# A minibinder against the strand edge of a Pseudomonas beta-helix protein

A tryptophan, the largest side chain in the site, sits on a target strand just after a loop rich in glycine. The target is a right-handed parallel beta-helix repeat-containing protein from Pseudomonas, possibly a single domain of it, and the binder has 74 residues. All structures and binding effects here are computed, with no experimental input.

Target sequence: MSRHLLFKKRLALTLFSLMLTSLAYSSPRPITELLMHAEGANRWRLPLGEYKGQFTIEQSMQIVCDKGAVFDAEGAGNALFISAPDVRVEGCTLLNWGRDMTAMNAAIFIDPQATGAMIRNNTMNGPGFGIWVDRAHDVSLIDN

Starting binder: MSERKMKVHFEDENGERYVVEKPVDDQELLELVASANEQGITIVIRVDSDNVESYSKVSPEVAEKLKKLKEEQQ

The binder's first helix lies over target Met101, Phe129 and Trp132, while its third and fourth strands pair with the target backbone between Ile131 and Leu141. Each variant is built on and compared with the reference, the best design so far.

## The paired strands and connecting loop

The first variant is M6F+S49H+D50H. Binder Met6 grazes target Trp132, Ser49 hydrogen-bonds to the backbone of target Val133, Arg135 and Ala136, and Asp50 contacts target His137 and Asp138. The combination is predicted to impair binding severely, and no reliable complex emerges. Histidine may be too bulky for this closely bonded loop, although the changes cannot be separated.

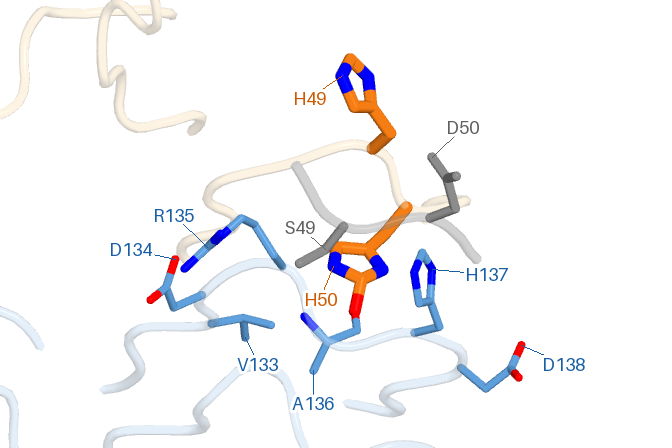
S49H and D50H beside target Val133 through Asp138, with old side chains gray, new ones orange and target residues blue. Only one of the repeated predictions is pictured each time, with dashes for its possible hydrogen bonds; the discussion ignores those that don't recur across predictions.

Next comes I45L+V52S+E53K. Binder Ile45 rests against target Phe129 and Trp132 and pairs with the backbone of Ile131 and Val133. Binder Val52 touches target Val139, and Glu53 pairs with target Val139 and Leu141. Together the changes are predicted to impair binding, leaving the placement uncertain. Both pairing strands are altered, so either could be responsible.

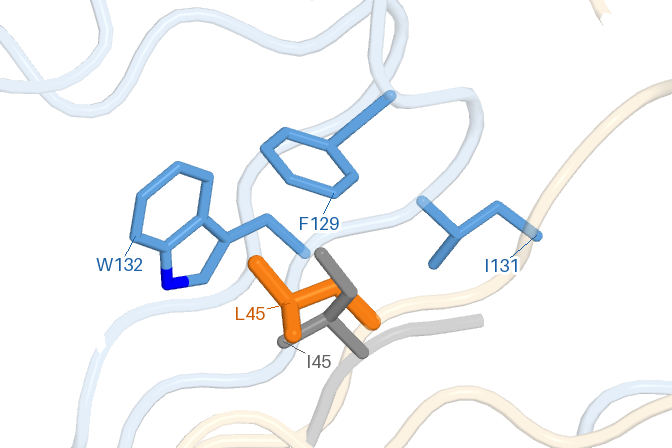
I45L with target Phe129, Ile131 and Trp132.

## The helix and neighboring strands

Q27P replaces a binder helix residue that only brushes target Met101. It is predicted to impair binding. Pro27 has no persistent target contact, and binder Leu30 loses its packing against target Trp132. Proline lacks a backbone hydrogen-bond donor and may shift the helix.

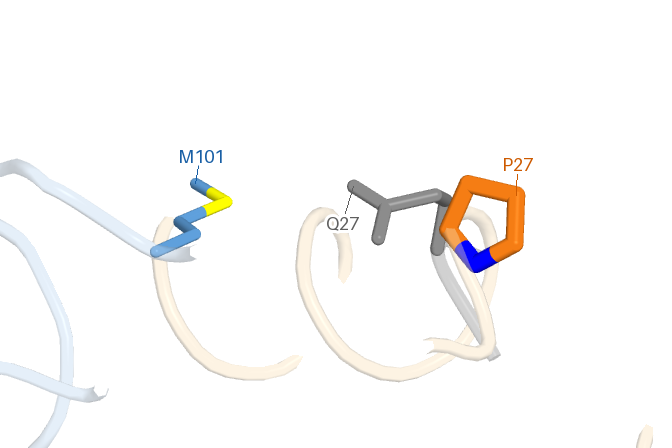
Q27P near target Met101.

I45L alone tests the binder side chain lying against target Phe129 and Trp132. This change is predicted to impair binding, and the complex is no longer modelled with confidence. Leucine matches isoleucine in size but branches farther from the backbone, which may suit both the strand and the aromatic surface less well.

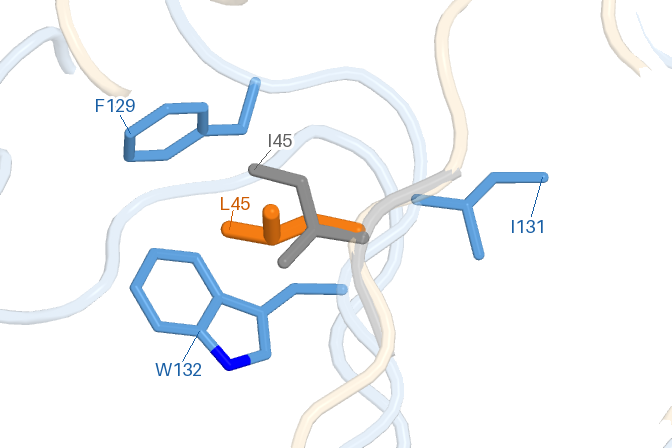
I45L beside target Phe129, Ile131 and Trp132.

In A34N+V52F+E53H, the helix residue Ala34, which sits on target Gly128, changes along with the two binder residues next to target Val139. The set is predicted to impair binding and yields no dependable arrangement. Asparagine may crowd the close approach to the glycine, but the strand changes could equally contribute.

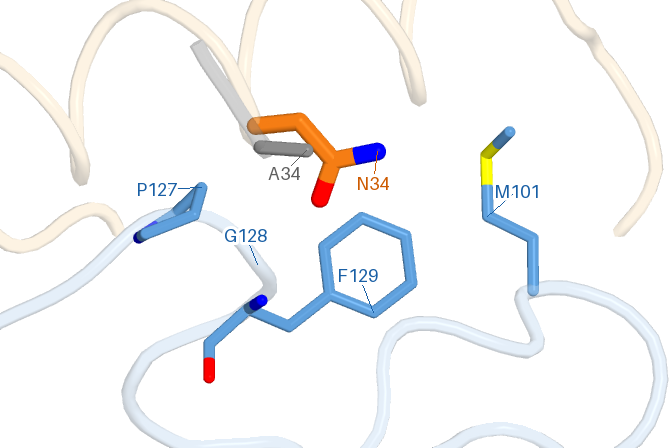
A34N near target Met101, Pro127, Gly128 and Phe129.

V52Q puts a polar side chain where binder Val52 meets target Val139. Predicted binding is essentially unchanged. Gln52 keeps the contact, suggesting that valine is not required. Elsewhere, binder Asn37 gains hydrogen bonds to the backbone of target Met124 and Gly126, while binder Val33 loses target Phe129. The starting design remains the reference.

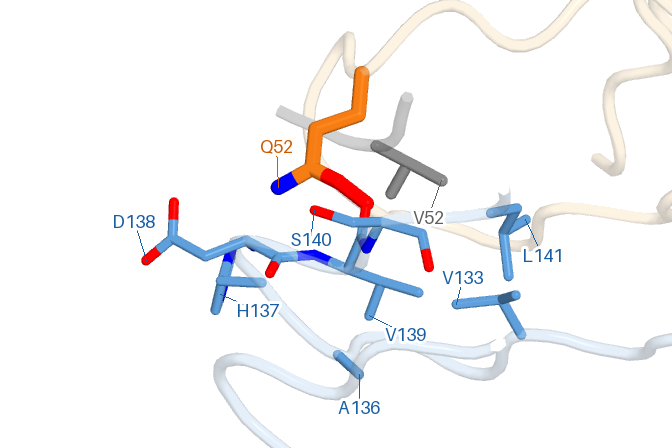
V52Q with target Val139 and its neighbors, including Asp138, Ser140 and Leu141.

## Polar contacts around the aromatic patch

R4I+I45L+D48I combines the leucine at the aromatic patch with two charge removals. Binder Arg4 forms a salt bridge with target Asp134, close to the like-charged Arg135, and binder Asp48 lightly touches target Arg135 and His137. The variant is predicted to impair binding, with no convincing docked structure. I45L could account for this by itself.

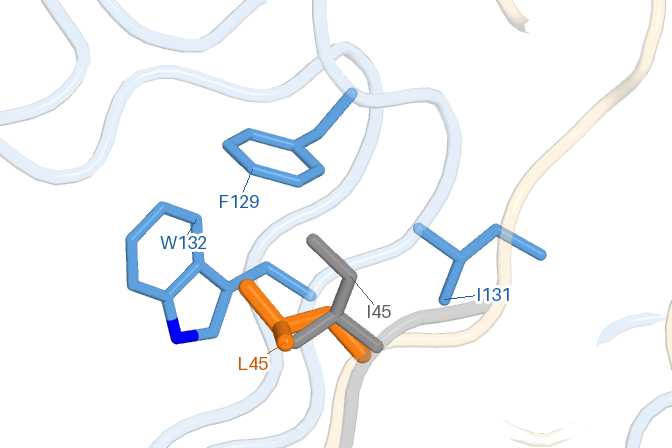
I45L against target Phe129, Ile131 and Trp132.

R4N alone removes the binder arginine that bridges to target Asp134. It leaves predicted binding about the same, although Asn4 makes no lasting target contact. Relief of repulsion from target Arg135 may offset the lost salt bridge. The change is not retained.

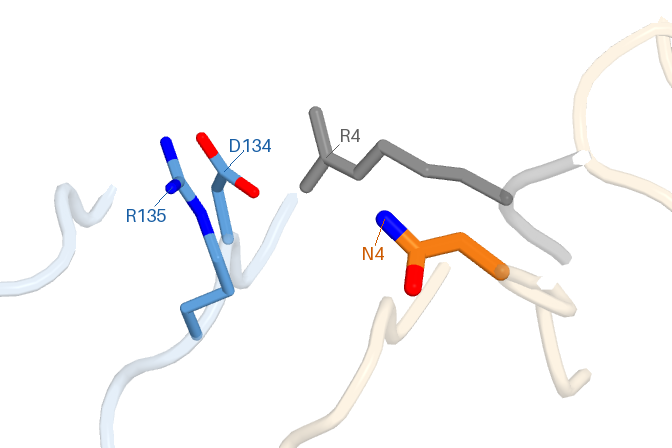
R4N near target Asp134 and Arg135.

R4N+I43R+E53Q repeats that change and also alters binder Ile43, which skims target Gly130 and Ile131, and Glu53, which pairs with target Val139 and Leu141. This combination is predicted to impair binding, and its position on the target is unresolved. Since R4N alone is neutral, suspicion falls on the others, perhaps the charge introduced beside nonpolar target Ile131.

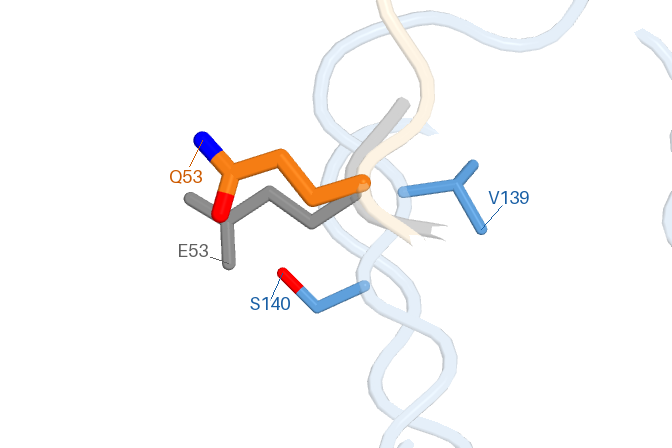
E53Q beside target Val139 and Ser140.

E38S+V52F+E53L shortens binder Glu38, which lies against target Pro127, and places larger nonpolar groups on the strand alongside target Val139. The changes are predicted to impair binding, giving no trustworthy complex. Phe52 appears in another impaired variant, so its bulk may matter, but it is never tested alone.

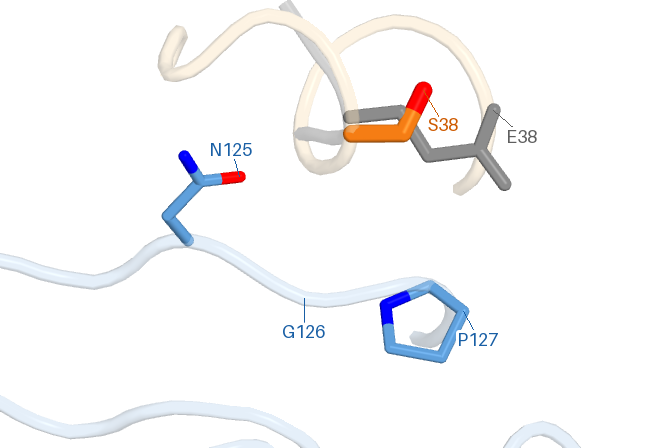
E38S near target Asn125, Gly126 and Pro127.

## The periphery and the glycine-rich loop

Y55H changes a binder loop residue with no consistent target contact. It is predicted to improve binding and becomes the reference. His55 also makes no consistent contact, so the gain has no direct explanation at the interface.

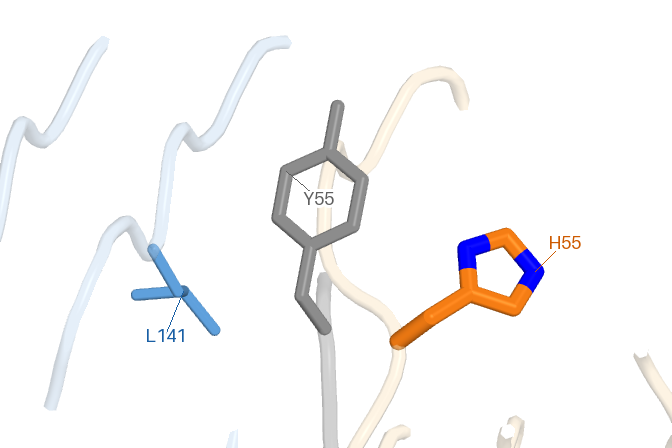
Y55H with target Leu141.

N37S+I45V+D48Y is built on that design, in which binder Asn37 hydrogen-bonds to the backbone of target Gly128 and touches Phe129. Binder Ile45 still lies on target Phe129 and Trp132, with Asp48 at the edge of target Arg135 and His137. The variant is predicted to impair binding greatly and cannot be placed reliably. Shorter side chains at 37 and 45 may underfill the interface, though Tyr48 could also interfere.

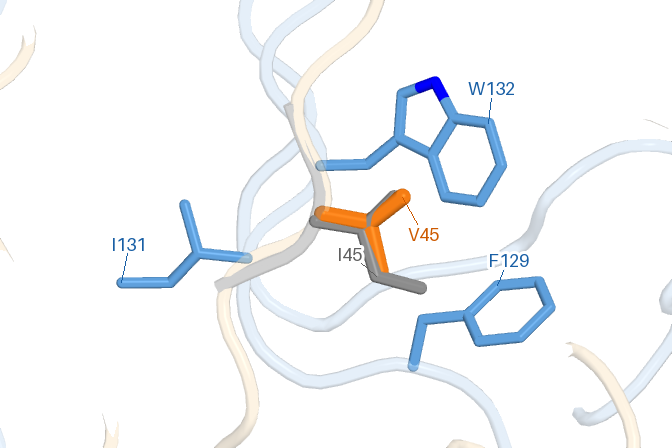
I45V beside target Phe129, Ile131 and Trp132.

G15D+N37Q+Q73E lengthens binder Asn37, the contact with target Gly128 and Phe129, and changes two binder positions that have no regular target partner. These changes are predicted to improve binding substantially, and all enter the reference. Gln37 packs against target Trp97 and Gly130 and hydrogen-bonds to the backbone of Met124 and Gly130, while Asp15 and Glu73 remain without steady contacts. The amide's longer reach is a plausible cause, but no variant isolates it.

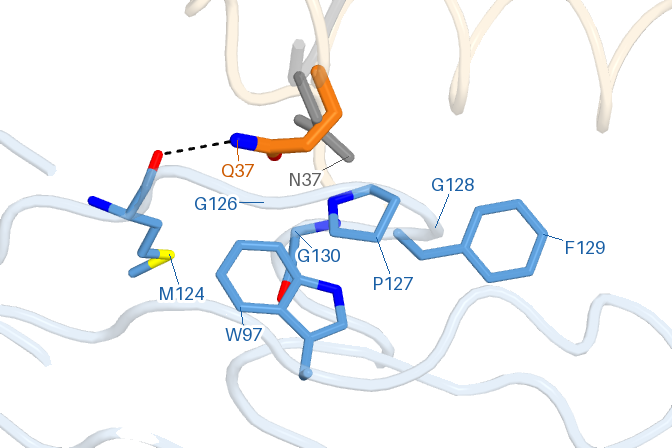
N37Q among target Trp97, Met124 and Gly126 through Gly130.

## The aromatic patch and helix face

L30Y+I45F+V47S alters three binder residues that touch target Trp132. Leu30 and Ile45 also contact target Phe129, and Val47 pairs with target Val133 and Arg135. The set is predicted to impair binding sharply. Phe45 keeps the isoleucine's contacts, but Tyr30 leaves Trp132 and lies against target Arg99, Met101, Gly128 and Phe129. Ser47 hydrogen-bonds to target Asp134, losing the valine's packing and backbone pairing. Binder Glu31 and Ala34 lose their packing too, suggesting that the added rings displace the helix.

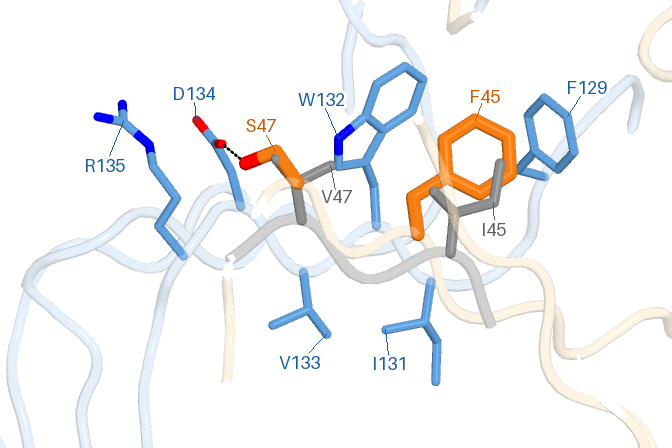
I45F and V47S with target Phe129 and Ile131 through Arg135.

V33L+I45M+V52I keeps nonpolar chemistry while reshaping binder Val33 on target Phe129, Ile45 on target Phe129 and Trp132, and Val52 on target Val139. It is predicted to impair binding severely, with no well-defined complex. Shape appears to matter beyond hydrophobicity, although individual effects are unknown.

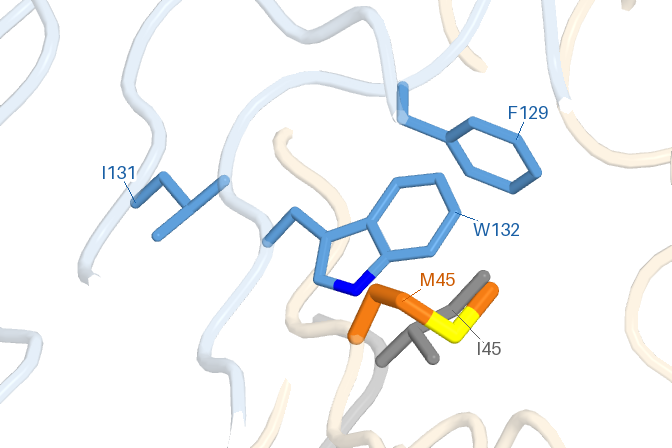
I45M near target Phe129, Ile131 and Trp132.

L30F+Q37Y+E38A changes the helix face. Binder Leu30 covers target Phe129 and Trp132, Gln37 bonds to the backbone of target Met124 and Gly130, and Glu38 touches target Pro127 and, in this reference, forms a salt bridge with target Arg99. The combination is predicted to impair binding heavily, and no credible docking results. Losing both polar side chains while adding two rings may spoil the fit.

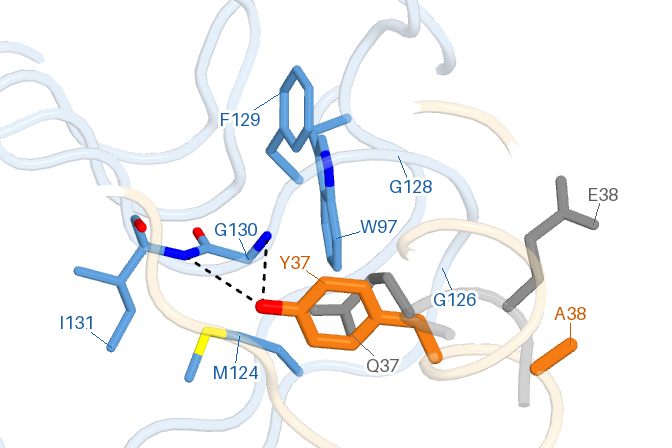
Q37Y and E38A near target Trp97, Met124, Gly126 and Gly128 through Ile131.

## What the predictions favor

The best design carries G15D+N37Q+Y55H+Q73E. It has a confidently modelled interface and is predicted to bind much better than the starting design.

Final binder: MSERKMKVHFEDENDERYVVEKPVDDQELLELVASAQEQGITIVIRVDSDNVESHSKVSPEVAEKLKKLKEEEQ

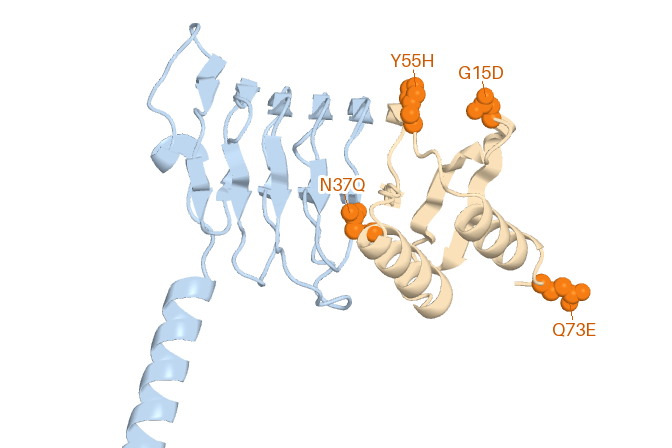
The final complex, with the target pale blue, the binder pale orange and side chains that differ from the start as orange spheres.

The predictions favor aliphatic binder side chains over target Phe129 and Trp132: Leu30, Val33, Val47 and Ile45, where even leucine is a poorer fit. They also favor preserving the strand pairing through binder residues 45, 47 and 50 to 53, with a small hydrogen-bonding Ser49 in the loop. On the helix, the preferred design has a small Ala34 against target Gly128, Gln37 reaching the target backbone, and acidic Glu38 beside target Arg99. Histidine is favored over tyrosine at binder position 55 for unclear reasons, while positions 4 and 52 tolerate asparagine and glutamine, respectively.

The changes to avoid are proline at binder position 27, reshaping of Ile45 and, on evidence from combined changes only, bulky rings at positions 30, 37, 49, 50 and 52.